Interviewer: The target is the bacterial molecular chaperone OsmY, possibly just one domain of it: DISVKTEKGTVILSGFVGSQAQAEHAVAVAGKVEGVKTVSDKLHVKDEANQSIKSYAGDTATTSELKAKLLADDIVPSRNVKVETTDGVVQLSGEVKTQAQSERAESIAKAIDGVKSVKNDLVVN

The starting design is a 66-residue minibinder: SSEVDEDIEELREIFVEATVNIILISQGGGLDPEEAEKLLKKIEKAYEEALKEIKKRRKKKEEEEE

In silico complex, binder last:
Amino acid sequence: DISVKTEKGTVILSGFVGSQAQAEHAVAVAGKVEGVKTVSDKLHVKDEANQSIKSYAGDTATTSELKAKLLADDIVPSRNVKVETTDGVVQLSGEVKTQAQSERAESIAKAIDGVKSVKNDLVVN
Amino acid sequence: SSEVDEDIEELREIFVEATVNIILISQGGGLDPEEAEKLLKKIEKAYEEALKEIKKRRKKKEEEEE
Repeated sequence: DISVKTEKGTVILSGFVGSQAQAEHAVAVAGKVEGVKTVSDKLHVKDEANQSIKSYAGDTATTSELKAKLLADDIVPSRNVKVETTDGVVQLSGEVKTQAQSERAESIAKAIDGVKSVKNDLVVN
Repeated sequence: SSEVDEDIEELREIFVEATVNIILISQGGGLDPEEAEKLLKKIEKAYEEALKEIKKRRKKKEEEEE
């Protein structure tokens, strides 16, 4: 469960990993990403993982793809949309300004390979 | 300008976070290497496509200011 923040080629890794070997590998992988110059390691090793491992990998990829597509979309206010994926089910929450934006976000999510269904909890204000 | 730069940085964060987590899961034995590679390729493709669209938005905005 790692959080990543980047700033002009610097990657800051924070959160928890399951072992020191995992922490070391995360730093190595982050350092190999195109555009990364420096890695700041703020990871902590925890005693055990809390999550179904295989399901989490697929959900991570789906969440990443959706967040990227929403960020690239010029209609959906992506910073107001929270994305969570569990076992292929995408949950969208947060606030948008129009019904069209809500429908656009849902449509983008449904088009992603591996998405089983979309729970659209976006509020139109 | 600076909003586009912020979007590019956020995209990089999304990509790195997903990539690191997938690799760690694969190393822990929960995901075989072939499946991990598939997921990583999907993430990379999404990153490249999104980056292209964000940069296209910057160019369109510059044209409107002329």

Where do they meet?

Designer: The binder's two helices lie against a helical stretch of the target from Ile53 to Ala72, with Asp73, Asp74, Arg79 and Asp113 nearby. Its first helix also touches target residues between Ile2 and Val33. All structures and binding effects here are predictions, not measurements.

Interviewer: Each variant edits the working design, initially the starting binder. Take Thr19Ala with Arg57Lys. Thr19 rests on the target's Val29, and Arg57 hydrogen-bonds to its Leu71 backbone.

Designer: Predicted binding is essentially unchanged, so neither is kept. Ala19 has no stable partner, while Lys57 bonds to the target backbone at Leu71 and Ala72. Another long, positive side chain can apparently do arginine's job.

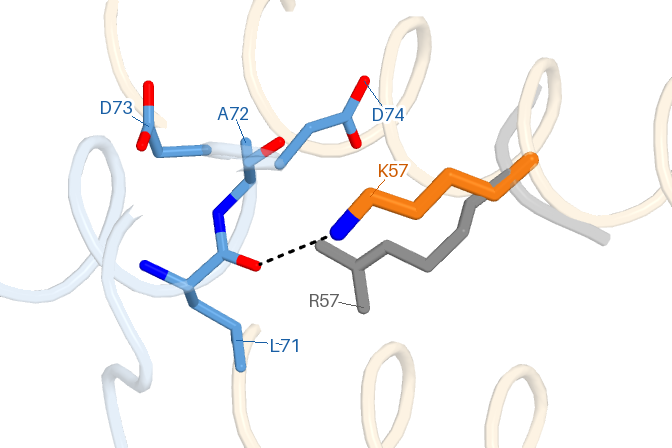
Arg57Lys near the target's Leu71, Ala72 and Asp74, with the old side chain gray, the new one orange and target residues blue. Only one of the repeated predictions is pictured each time, with dashes for its possible hydrogen bonds; the discussion ignores those that don't recur across predictions.

Interviewer: What about Ile14Val with Leu24Met? Ile14 lies against the target's Ser64 and Lys67, and Leu24 against its Ile2 and Gln22.

Designer: The predicted effect is positive, and this becomes the working design. Val14 keeps both partners, and Met24 touches the target's Gln22 and His25. Binder Glu35 gains a salt bridge to target Lys54, while binder Ile22 leaves Thr60. The helices may settle differently, but neither edit can be credited alone.

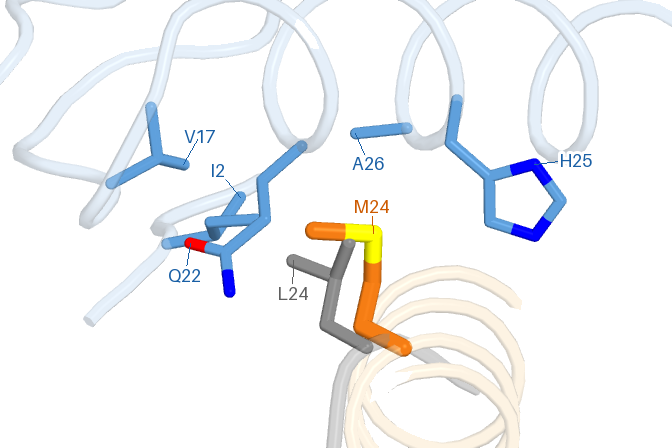
Leu24Met with the target's Ile2, Gln22 and His25.

Interviewer: And Glu6Arg with Ala50Leu? Glu6 forms a salt bridge with the target's Arg79, and Ala50 sits against its Ala68.

Designer: This is expected to be a far weaker binder, and both edits are dropped. The complex cannot be placed with confidence, so there are no new contacts to trust. Arg6 might repel Arg79, or leucine might crowd a space suited to alanine; either could be responsible.

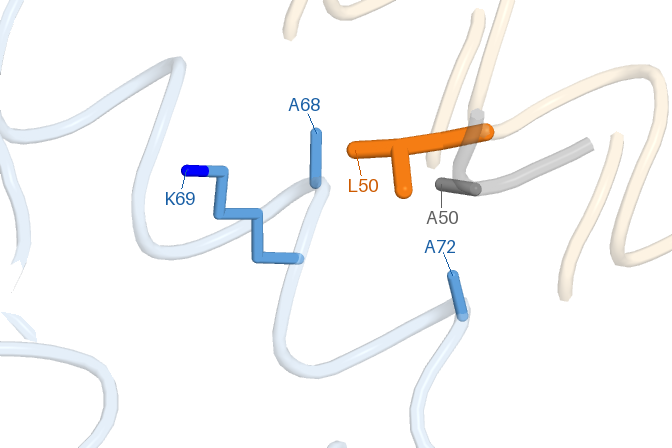
Ala50Leu with the target's Ala68, Lys69 and Ala72.

Interviewer: What does Glu53Ile do alone? Glu53 touches the target's Ala72.

Designer: It leaves predicted binding about level and is not adopted here. Ile53 touches the same alanine, suggesting that this contact needs no charge. Binder Glu13 and Asn21 gain contacts near the target's N-terminus, while binder Arg57 loses its Leu71 bond and its contact with Asp74.

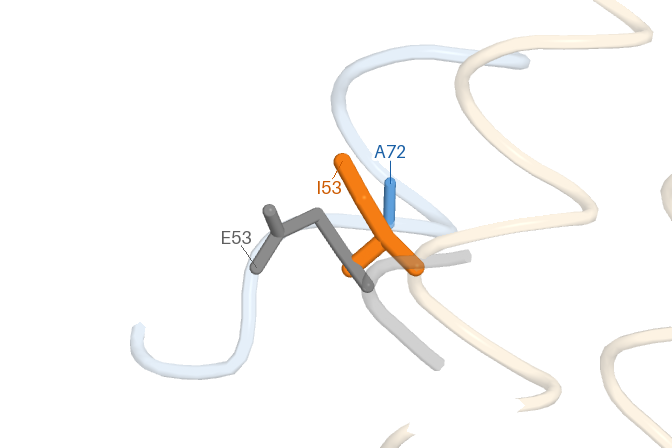
Glu53Ile beside the target's Ala72.

Interviewer: Consider Glu10Ile with Ile22Val. Glu10 touches the target's Leu71 and pairs with its Arg79, while Ile22 now rests on its Ala61.

Designer: The predicted effect is neutral, so the working design stands. Ile10 lies against both Leu71 and Arg79, and Val22 only grazes the target's Ala57 and Thr60. Binder Lys42 also loses its pairing with target Glu65. Nonpolar contact may make up for the charge lost at position 10.

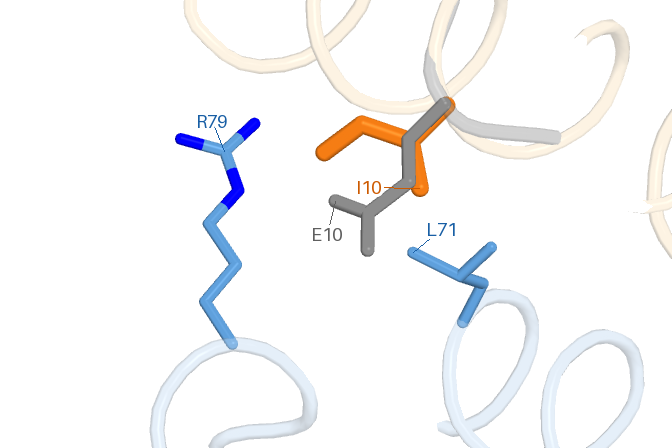
Glu10Ile with the target's Leu71 and Arg79.

Interviewer: How about Glu3Lys with Val16Leu? Glu3 has a backbone hydrogen bond with the target's Arg79, and Val16 contacts its Val4 and Val33.

Designer: Predicted binding hardly moves, and neither is retained. Lys3 puts a positive charge near Arg79, while Leu16 reaches the target's Val11, Ala30 and Val33. Binder Leu31 gains contact with Lys54, and binder Arg57 a salt bridge with Asp74. Those gains may offset some repulsion.

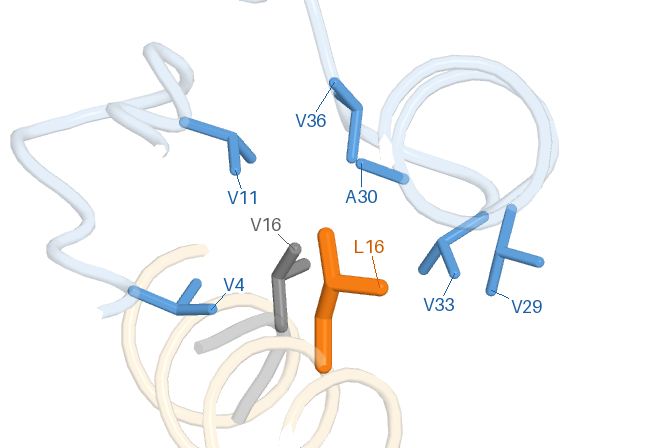
Val16Leu with the target's Val4, Val11, Ala30 and Val33.

Interviewer: Now Ile43Val comes with Glu53Ile. Ile43 sits against the target's Ala61 and Ser64, and Glu53 against its Ala72.

Designer: This is expected to bind about as well as the working design, which stays. Both new side chains keep those partners, though the bridge from binder Lys42 to target Glu65 disappears. Position 43 seems able to spare a methyl group.

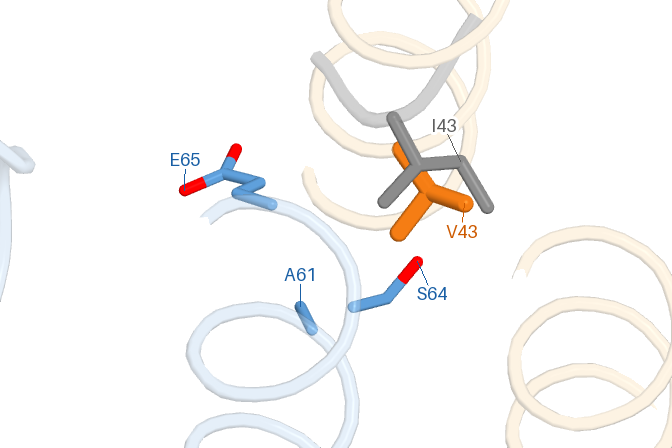
Ile43Val with the target's Ala61, Ser64 and Glu65.

Interviewer: What happens with Asp7Asn and Glu13Arg? Asp7 touches the target's Leu71 and pairs with its Arg79. Glu13 touches its Lys5 and Thr6, bonding to the Thr6 backbone.

Designer: There is no clear predicted effect, and both are set aside. Asn7 keeps Leu71 but loses the salt bridge. Arg13 bonds to the target's Val4 backbone, though it approaches the positive Lys67. Perhaps Asp7's bridge is dispensable because other binder acids remain near Arg79.

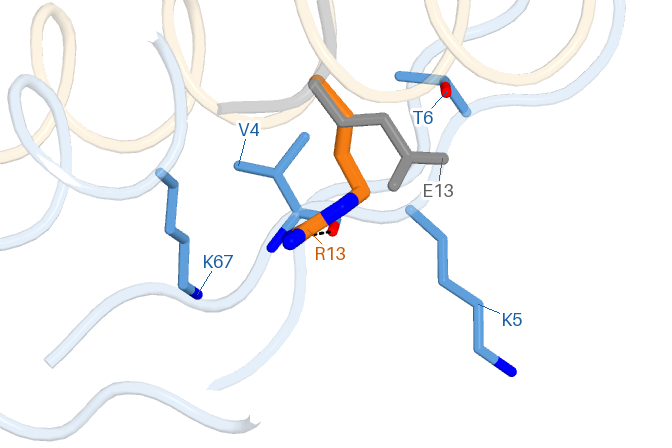
Glu13Arg with the target's Val4, Lys5, Thr6 and Lys67.

Interviewer: Take Glu10Lys with Arg57His. Glu10 contacts the target's Leu71 and Arg79, while Arg57 bonds to its Leu71 backbone and touches its Asp74.

Designer: Predicted binding is weaker, so the pair is discarded. Lys10 retains only Leu71. His57 bonds to the target's Ala72 backbone and still touches Asp74. Reversing the charge near Arg79 could hurt, as could putting a shorter, mostly neutral side chain near Asp74.

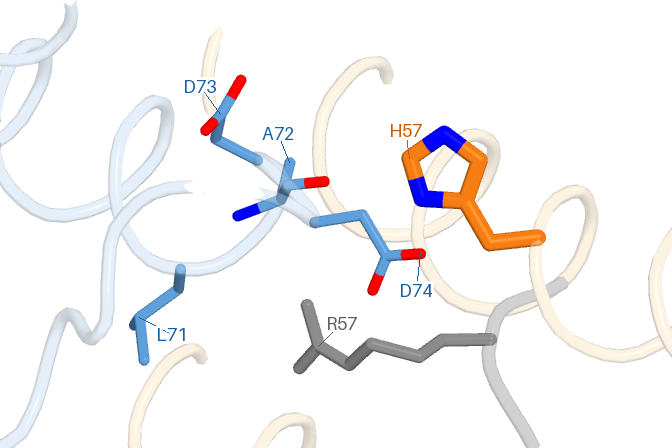
Arg57His with the target's Leu71, Ala72 and Asp74.

Interviewer: And Lys42Arg? Lys42 lies against the target's Glu65, forms a salt bridge with it and bonds to its Asp113 backbone.

Designer: The swap makes no real difference to predicted binding, and lysine stays. Arg42 preserves both polar interactions, so either long, positive side chain appears to suit this spot.

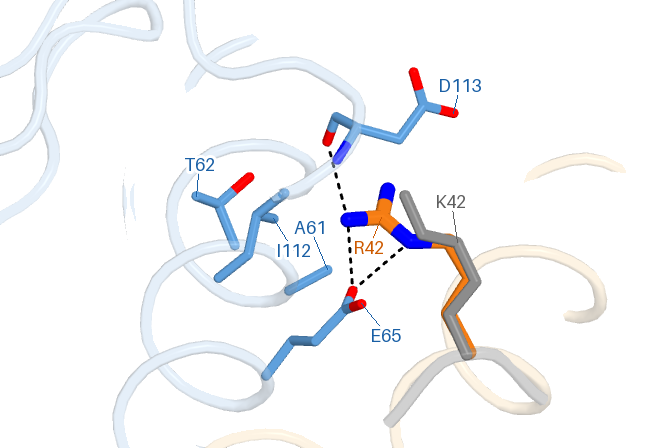
Lys42Arg with the target's Glu65 and Asp113.

Interviewer: What of Glu10His with Arg57Asn? Again, Glu10 meets the target's Leu71 and Arg79, and Arg57 its Leu71 backbone and Asp74.

Designer: The predicted effect is negative, and neither carries forward. His10 touches only Leu71, while Asn57 bonds to the target's Ala72 backbone and touches Asp74. Since the Glu10Ile variant loses the same salt bridge without a predicted penalty, I suspect position 57, but this pair cannot establish that.

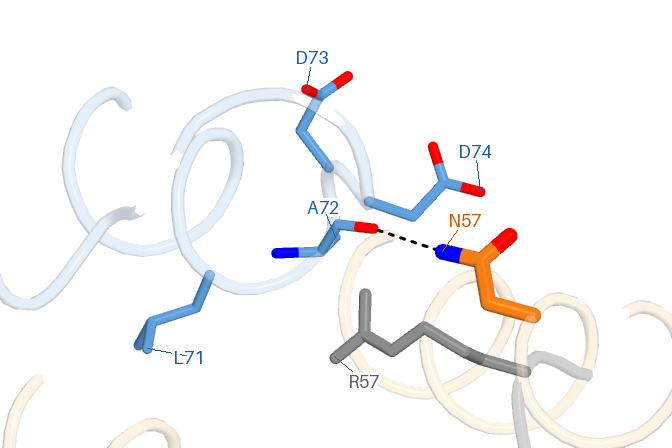
Arg57Asn with the target's Leu71, Ala72 and Asp74.

Interviewer: How does Ile54Leu fare? Ile54 rests against the target's Leu71.

Designer: It is expected to be a stronger binder and becomes the working design. Yet Leu54 only brushes Leu71, and binder Arg57 loses its bond to that residue's backbone. The contacts do not explain the gain. Leucine generally favors helices more than isoleucine does, which might contribute.

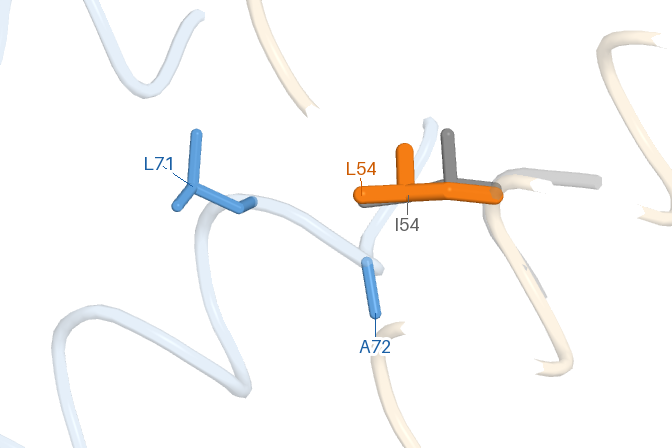
Ile54Leu with the target's Leu71 and Ala72.

Interviewer: What about Arg57His by itself? Arg57 now bonds to the target's Ala72 backbone and touches its Asp74.

Designer: Predicted binding weakens, so arginine remains. His57 hydrogen-bonds to Asp74 instead of the backbone, and binder Leu54 gains contact with Ala72. The earlier His57 and Asn57 variants do reach that backbone yet are also predicted to be weaker, so length and positive charge probably matter more than one particular bond.

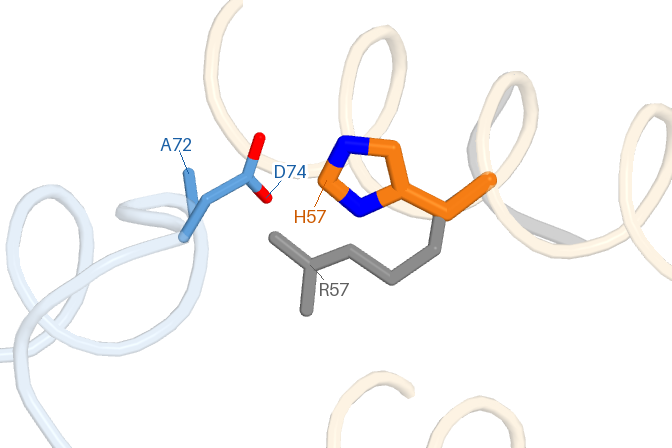
Arg57His with the target's Ala72 and Asp74, the old binder overlaid on the new pose.

Interviewer: Then there is Ala18Tyr. Ala18 makes only light contact with the target's Thr60 and Ser64.

Designer: Here the predicted effect is negative, and alanine is kept. Tyr18 contacts the target's Thr60, Thr63, Ser64 and Lys67, with a hydrogen bond to Lys67. Binder Glu3 and Ile22 gain contacts too, but binder Ile25 loses the target's Ile53. Despite the added contacts, the bulky ring may disturb how the helices fit together.

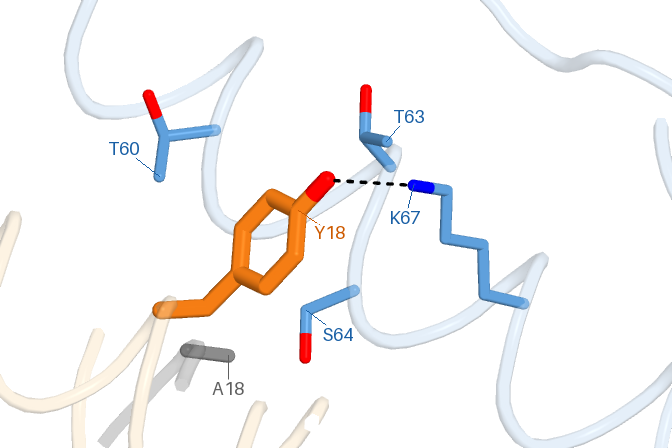
Ala18Tyr with the target's Thr60, Thr63, Ser64 and Lys67.

Interviewer: And Asn21Glu with Glu53Ile? Asn21 skims the target's Tyr56 and Thr60, and Glu53 touches its Ala72.

Designer: Predicted binding is stronger, and both edits enter the working design. Glu21 lies against Thr60 and hydrogen-bonds to it, while Ile53 keeps Ala72. Glutamate's longer reach is the likelier cause, since Glu53Ile alone is neutral in an earlier design, but Asn21Glu is never isolated.

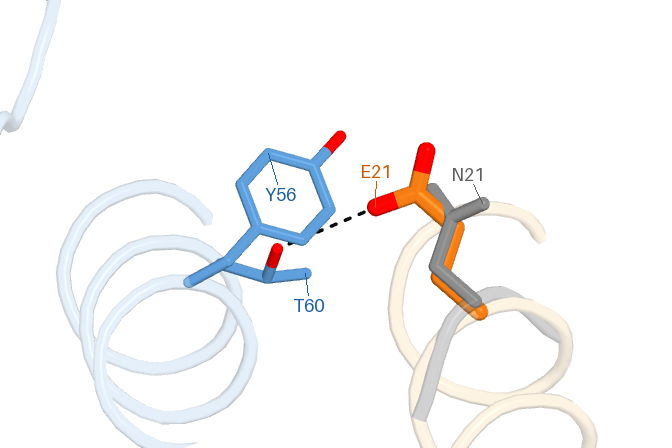
Asn21Glu with the target's Tyr56 and Thr60.

Interviewer: What follows from Ala18Gln with Glu49Asp? Ala18 lightly touches the target's Thr60 and Ser64, and Glu49 just reaches its Lys69.

Designer: This variant is expected to be a much weaker binder and is rejected. Gln18 sits against Thr60 and Ser64, while Asp49 has no lasting target contact. Binder Ile22 and Leu31 pick up Thr60 and Ala57, respectively. Crowding at position 18 would fit the tyrosine result, but the shorter, less helix-friendly aspartate may share the blame.

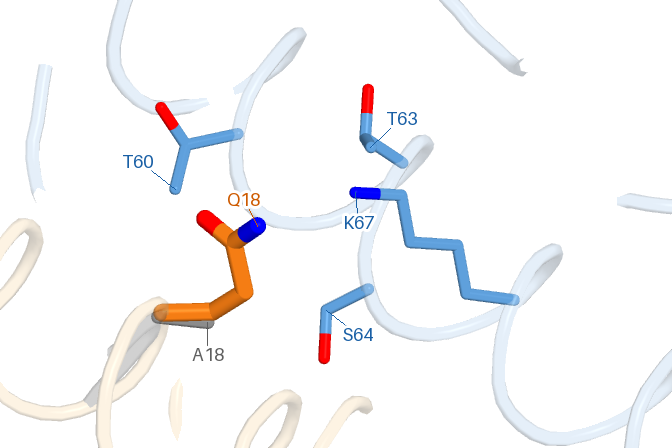
Ala18Gln with the target's Thr60, Thr63, Ser64 and Lys67, the old binder overlaid on the new pose.

Interviewer: Which design is best overall?

Designer: The one carrying Ile14Val, Asn21Glu, Leu24Met, Glu53Ile and Ile54Leu: SSEVDEDIEELREVFVEATVEIIMISQGGGLDPEEAEKLLKKIEKAYEEALKILKKRRKKKEEEEE

Its predicted binding is far stronger than the starting design's. The interface is confidently modelled and no longer includes the target's N-terminal region.

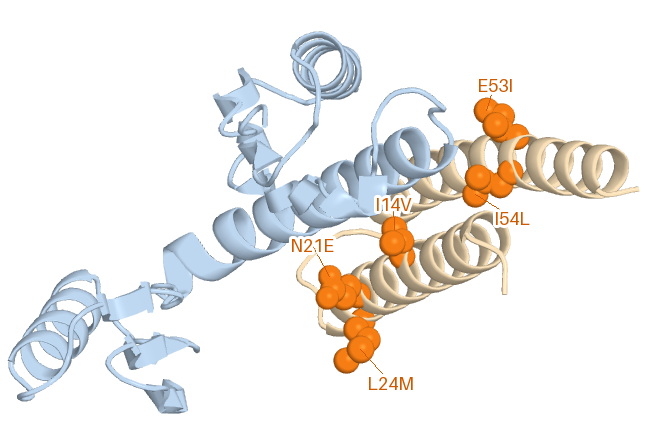
The whole final complex, with the target pale blue, the binder pale orange and side chains that differ from the start as orange spheres.

Interviewer: So what does this target want from a binder?

Designer: The predictions favor nonpolar side chains along its helical face. Binder Ile25, Leu39 and Ile43 cover the target from Ile53 to Ser64, Val14 meets Ser64 and Lys67, and Leu11, Ala50 and Ile53 cover Ala68, Leu71 and Ala72. Leucine is preferred to isoleucine at binder position 54.

Polar partners surround that core. Binder Glu3, Glu6 and Asp7 pair with Arg79, though not every bridge seems essential. Binder Glu21 bonds to Thr60, and Glu35 pairs with Lys54. Long, positive side chains suit binder position 42, facing Glu65 and Asp113, and position 57, near Ala72 and Asp74.

The predictions argue against histidine at 57 and bulk at 18, where alanine does best. Glu6Arg with Ala50Leu, and Ala18Gln with Glu49Asp, are the combinations most worth avoiding, although the blame within each pair is unresolved.